A binder for this site has to cover exposed nonpolar side chains while accommodating the charged ones around them. The target is a bacterial four-helix bundle protein, and its helices present a greasy stretch, including F65, F67, I68, L70 and I81, interspersed with glutamates, lysines and arginines. Nonpolar surface gains from being buried, whereas a charged group that loses its water generally needs a partner in return.

The target sequence is: MKDHKELDVWKNSIDLVTEIYRLSASFPREEVYGLTGQMRRAAVSIPSNIAEGAARNTSKEFVQFLFIALGSAAELETQLIIAERLGFGDNHTETAHRVLAIKQMLNGLIRHYRTKGNANV

The starting design, a 67-residue minibinder, is: QSILESILESLEGTSRLISYSEDLMEEVANDDDDDDDDDDEIYAKLEKTHKNLTELYEILKELAAEQ

All structures and outcomes here come from computation, and no experiment backs them.

The binder has two helices joined by an aspartate-rich loop. Its L17, Y20, S21 and L24 on the first helix and L46 and T49 on the second gather around the target's F67. Toward one end of the site, binder I3, I7, L56 and L60 meet the target helix bearing T78 and I81. Toward the other, the binder's aspartates face the target's R56, K60 and E61. Each variant is made from the reference, the best design up to that point, and compared with it. Changes always name binder residues.

L17V is predicted to impair binding severely. In the reference, L17 rests against the target's F67 and L70 from the middle of the first helix, and with valine the binder cannot be placed reliably. Valine is shorter and branches next to the backbone, so it probably fills this nonpolar spot less well and also suits the helix less.

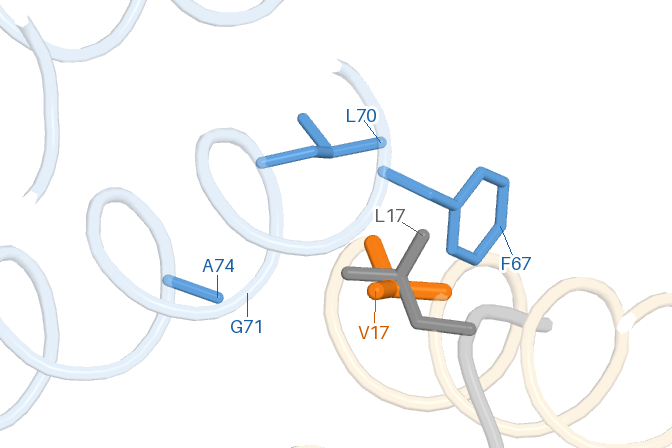
L17V beside target F67 and L70, with the old side chain in gray, the new one in orange and target residues in blue. Here and below, any dashes link polar atoms that lie close in one sampled model; some don't hold up in repeat predictions, and the text doesn't count them.

Y20W with L60H leaves predicted affinity about level. Tryptophan keeps the tyrosine's contact with target F67 and I110 but gives up both the hydrogen bond and the packing with R114. On the second helix, histidine stays against target T78, as leucine does, and adds a hydrogen bond to it. Elsewhere, binder S10 loses its hydrogen bond to target E77, and binder D39 comes near the like charge of target E61. Gains and losses may be cancelling, and the reference stays.

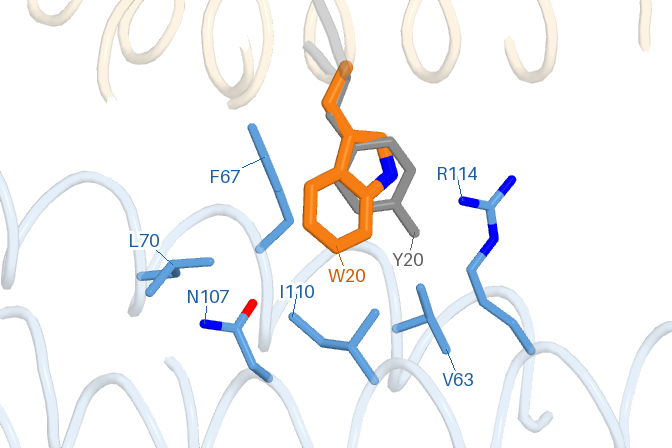
Y20W with target F67, I110 and R114 among the surrounding residues.

On its own, L60H is predicted to be harmless, though no help. Histidine again touches target T78 and hydrogen-bonds to it, while binder L53 settles against target F67 and binder D39 again approaches E61. Threonine offers both a methyl and a hydroxyl, which may be why either leucine or histidine can sit beside it. This result also suggests that Y20W costs little in the previous variant. Neither change is kept.

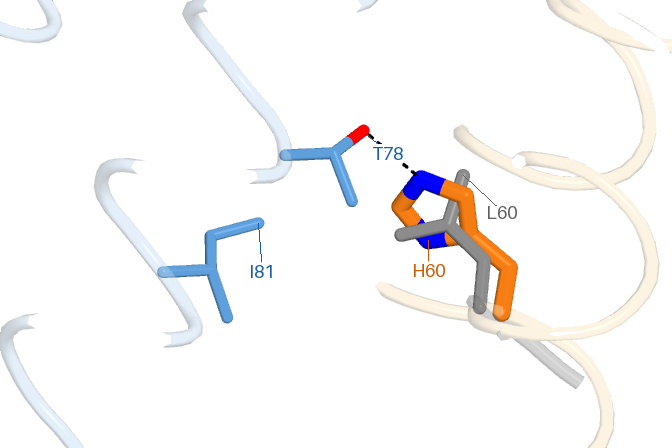
L60H next to target T78 and I81.

The combination of L17A, L24V and E66S comes out far behind in the prediction. It shortens two leucines that cover target F67 and removes the glutamate that forms a salt bridge with target R85. No dependable binding arrangement emerges. The loss at position 17 is a reasonable suspect, given L17V, but the three effects cannot be separated.

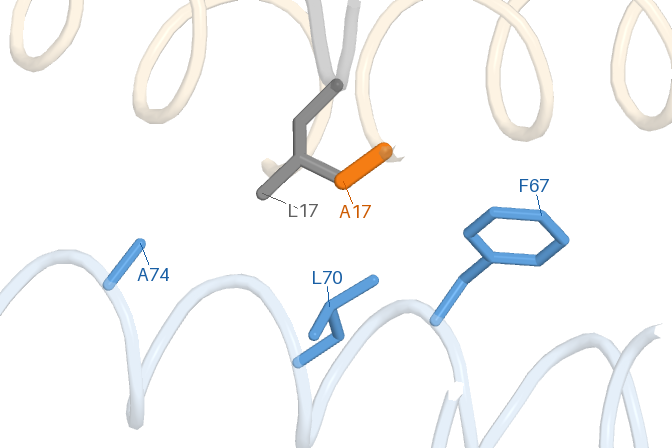
L17A facing target F67, L70 and A74.

Predicted affinity is lower with L60F. Leucine's contact with target T78 has no clear successor, because the variant's position on the target is uncertain. One possible reading is that phenylalanine brings a larger, rigid ring without the hydrogen bond that histidine can offer.

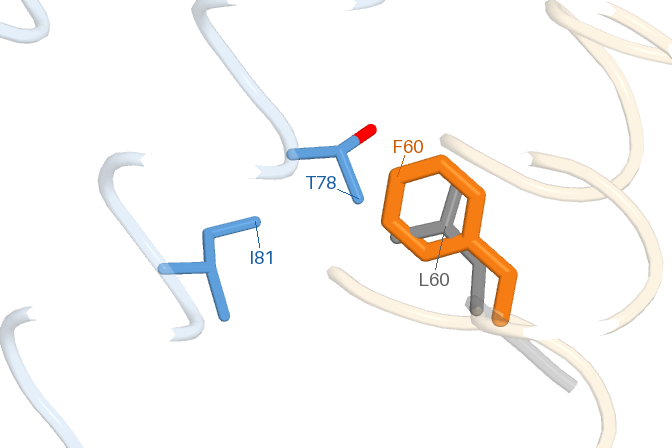
L60F near target T78 and I81.

S2T is predicted to be helpful and becomes the reference. The position lies just ahead of the first helix, and neither serine nor threonine keeps up any contact with the target. The contacts do not explain the gain.

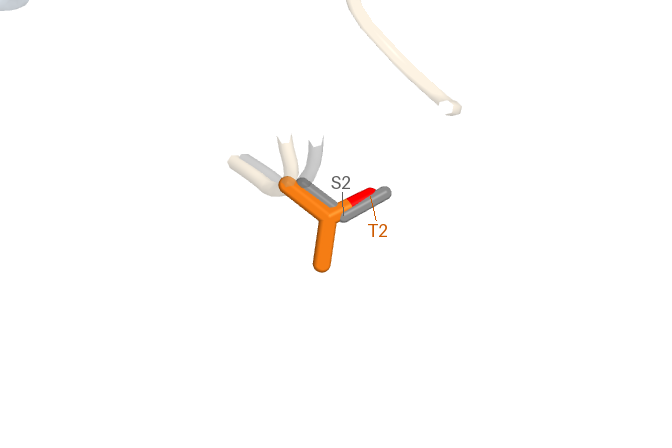
S2T, with no target residue close enough to be drawn.

Together, V28A, L46V and L56Y are predicted to be harmful. Position 28 loses a marginal contact with target Q64, while the smaller valine at 46 still reaches target F67 and I68. Tyrosine at 56 keeps the leucine's contacts with target E75 and T78 but trades A74 for Q79, to which it hydrogen-bonds. Binder K45 also slips off target F65. Thinner nonpolar coverage may outweigh the new hydrogen bond, though no single change can be blamed.

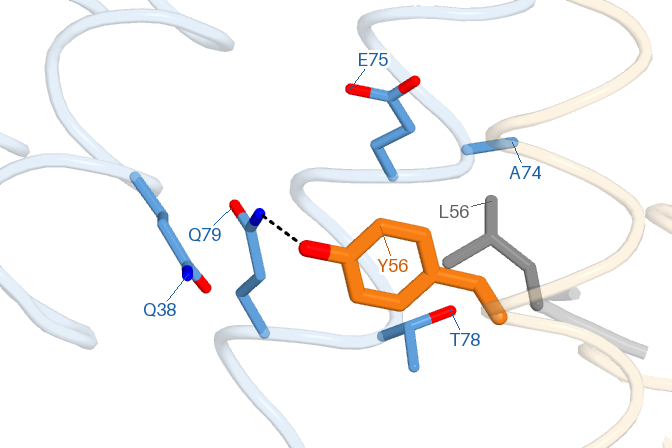
L56Y among target A74, E75, T78 and Q79.

With L17F, S21L and D31W, predicted affinity is much lower. The first two add bulk where the binder already meets target F67, and the third removes a loop salt bridge to target K60. The resulting complex is too uncertain to read contacts from. Crowding around F67 is plausible, but so is a cost from the lost charge pair.

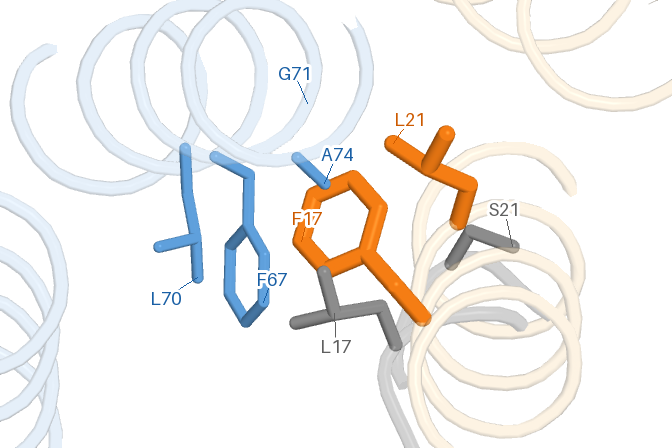
L17F and S21L around target F67, L70, G71 and A74.

L56D comes out ahead in the prediction and is carried forward. Leucine at this second-helix position touches target A74, E75 and T78, whereas aspartate touches only T78. Less contact and an added negative charge near E75 would not normally be expected to help, so the contacts give no clear explanation. They do suggest that the leucine's wider coverage is dispensable.

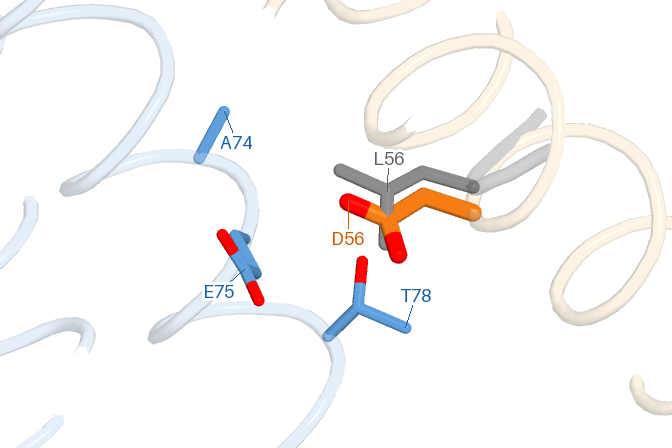
L56D alongside target A74, E75 and T78.

At the same position, D56V is predicted to impair binding strongly, so the aspartate stays. Valine keeps the contact with target T78 and regains one with E75. Leucine and tyrosine also lie against E75, so covering that carboxylate without a compensating charge may be unfavorable. This is a tentative inference, and it does not account for the size of the drop.

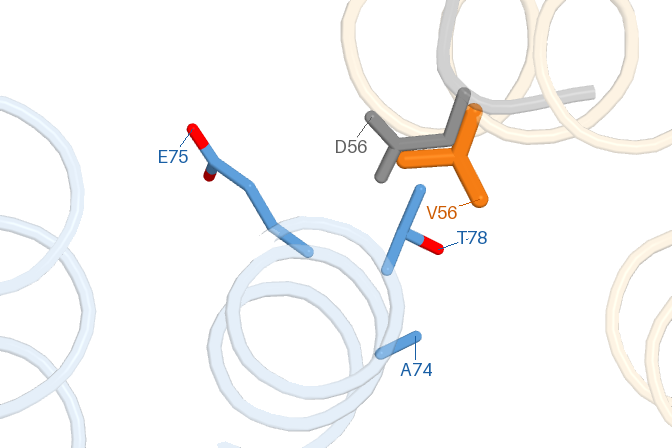
D56V with target A74, E75 and T78.

The pair L24E and K45N falls far behind in the prediction, with no trustworthy placement on the target. L24E puts a charge where leucine covers target F67. K45N shortens a lysine whose hydrocarbon stem lies across target F65 and I68. Both would be expected to weaken nonpolar packing, and either could be responsible.

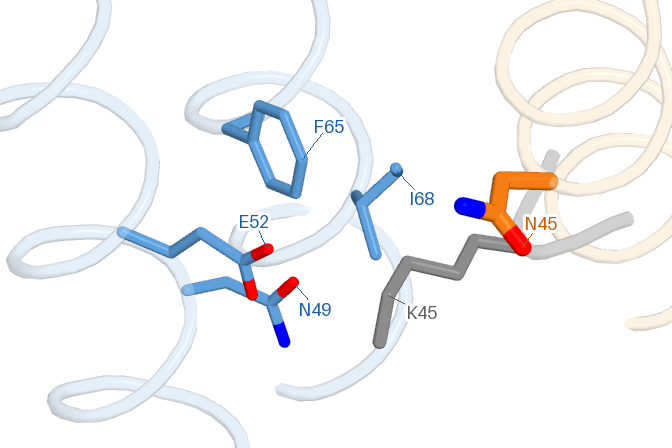
K45N near target N49, E52, F65 and I68.

S21R combined with L60M is predicted to be very harmful. A long, charged arginine replaces the small serine against target F67, and flexible methionine replaces the leucine against target T78. The new contacts cannot be established with confidence. Arginine may be hard to fit beside the aromatic ring, but methionine could contribute to the loss too.

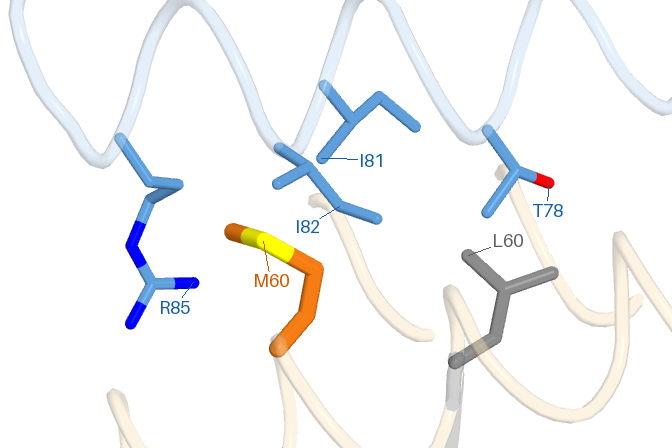
L60M laid onto the earlier design's pose, with target T78, I81, I82 and R85.

L17V, now made in the reference carrying T2 and D56, again gives much lower predicted affinity. As before, removing the leucine that meets target F67 and L70 leaves the binding arrangement unresolved. The same result in two backgrounds strengthens the inference that leucine's reach and shape matter here.

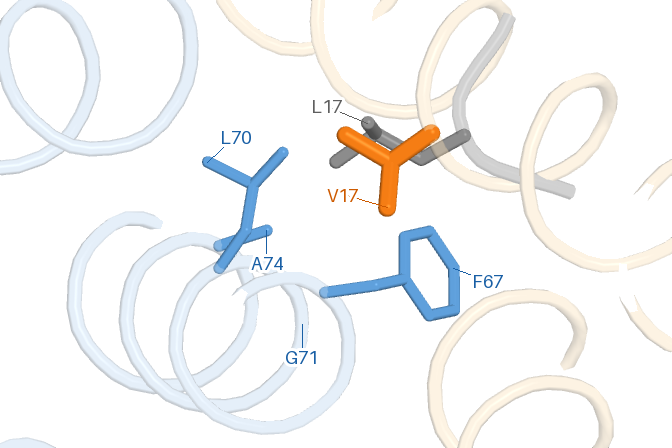
L17V opposite target F67, L70, G71 and A74.

K45R is predicted to impair binding. Arginine preserves the lysine's contact with target F65 and I68, and it adds a hydrogen bond to target N49 and a salt bridge to target E52. On contacts alone it looks like a gain, so they do not explain the result. In general, exposed polar pairs compete with water and can be worth less than they appear.

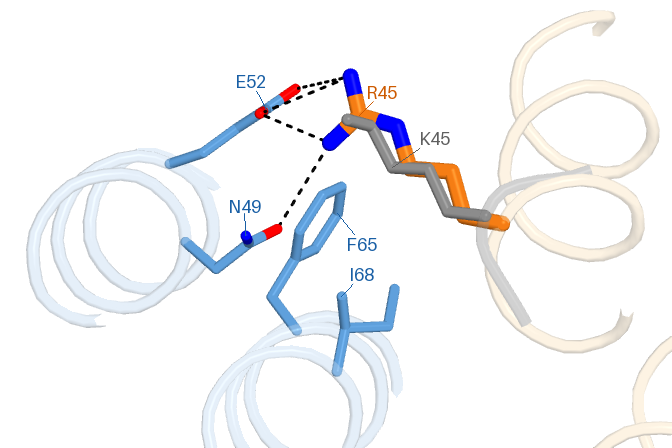
K45R with target N49, E52, F65 and I68.

L53M comes out a long way behind in the prediction. Leucine, midway along the second helix, only grazes target F67, G71 and A74, while methionine makes firmer contact with F67. That contact does not account for the loss. The branched leucine may do more to hold the binder's helices in place than its light touch on the target suggests.

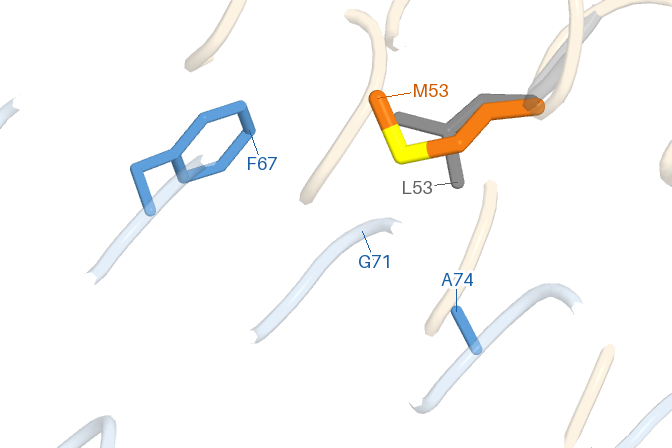
L53M facing target F67, G71 and A74.

Predicted affinity drops sharply when S21T is paired with I42A. Threonine adds a methyl next to target F67, and alanine removes most of the side chain that covers target Q64 and F65 early in the second helix. No convincing bound arrangement remains. Crowding at one position and a gap at the other are both possible causes.

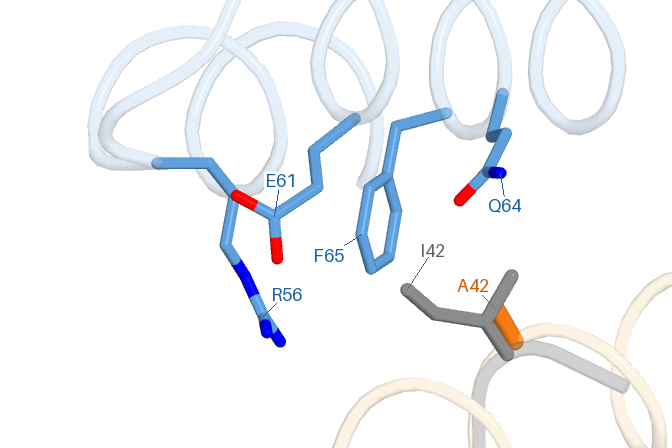
I42A near target R56, E61, Q64 and F65.

S6R with D38K is predicted to improve binding, and both changes enter the reference. Serine at 6 has no lasting target contact, but arginine reaches from the first helix to form a salt bridge with target E84 and touch target A96. At the start of the second helix, D38 pairs with target R56 while sitting near the like charge of target E61. Lysine reverses this, pairing with E61 and lying against the positive R56. Since position 38 swaps one attraction and repulsion for another, the new bridge from R6 is the simpler explanation, but neither change is tested alone.

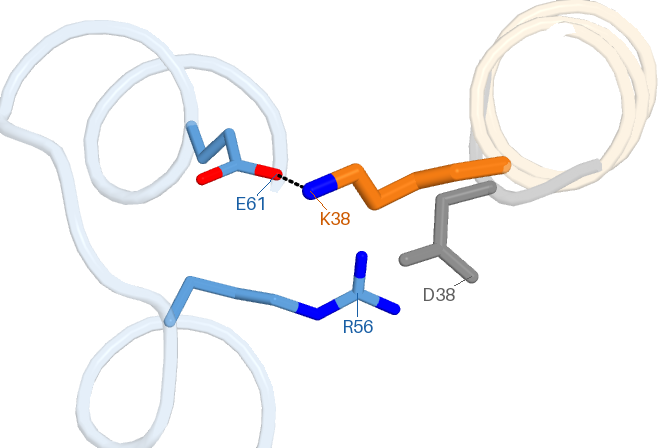
D38K with target R56 and E61.

I59Y is predicted to do substantial harm. Both isoleucine and tyrosine touch target I82 from late in the second helix. Elsewhere, binder K45 gains a salt bridge to target E52, and binder E27 loses one to target R114. These distant shifts hint that the larger ring disturbs how the binder sits, although the local contact does not explain so large a loss.

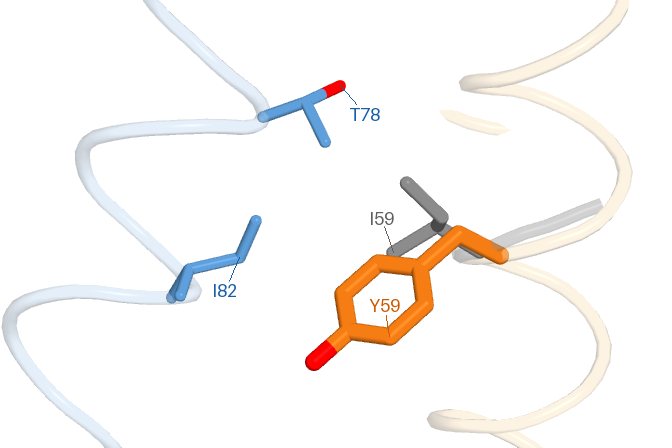
I59Y beside target T78 and I82.

With I3L, S10A and Y20E, all on the first helix, predicted affinity is higher, and the changes are kept. Leucine at 3 retains the isoleucine's contact with target I81 and E84 but not R85. Alanine at 10 rests against target E77 in place of serine's hydrogen bond. Glutamate at 20 still touches target F67 but gives up the tyrosine's contacts with target I110 and R114. Each new residue favors a helix more than the one it replaces, which might explain a gain despite reduced contact. None can be credited individually.

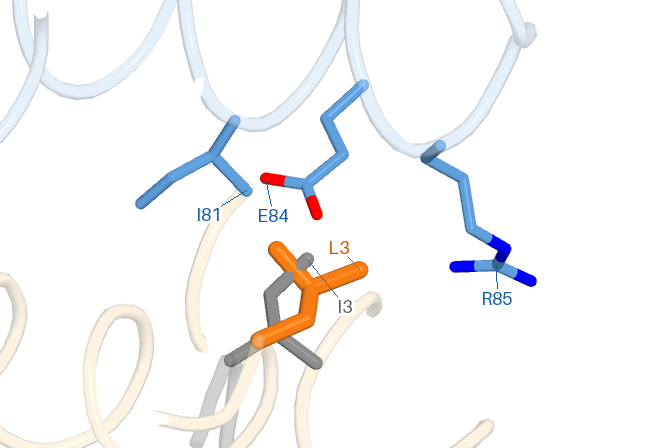
I3L against target I81, E84 and R85.

This variant is the best overall, with a confidently modelled interface and much higher predicted affinity than the start. It carries S2T, I3L, S6R, S10A, Y20E, D38K and L56D.

Its sequence is: QTLLERILEALEGTSRLISESEDLMEEVANDDDDDDDKDDEIYAKLEKTHKNLTEDYEILKELAAEQ

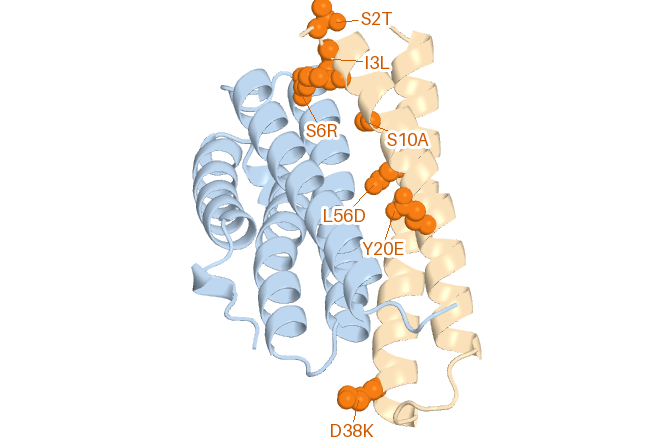
The whole final complex, with the target in pale blue, the binder in pale orange and side chains that differ from the start as orange spheres.

The predictions favor a binder that closely surrounds target F67 with leucines at 17, 24 and 46 and a small serine at 21. The evidence is strongest for L17, since the others are changed only in combinations. Binder I42 and the stem of K45 extend the nonpolar coverage to target F65 and I68. Position 20 also touches F67 but need not be aromatic. Along the target's T78, I81 and I82, the predictions favor aliphatic side chains at binder positions 3, 7, 59 and 60, with histidine tolerated at 60 and aspartate preferred over leucine or valine at 56.

Around this core, the favored design pairs charges: binder R6 with target E84, E66 with target R85, D31 and D34 with target K60, and E41 with target R56. The bridge from binder K38 to target E61 does not persist in the final model, so it is a less secure guide.

The predictions argue against shortening L17, putting phenylalanine at 60 or tyrosine at 59, and making the seemingly mild swaps K45R and L53M. Enlarging S21 also looks risky, though it is never tried alone. Above all, they favor preserving the fit around F67 over adding contacts for their own sake.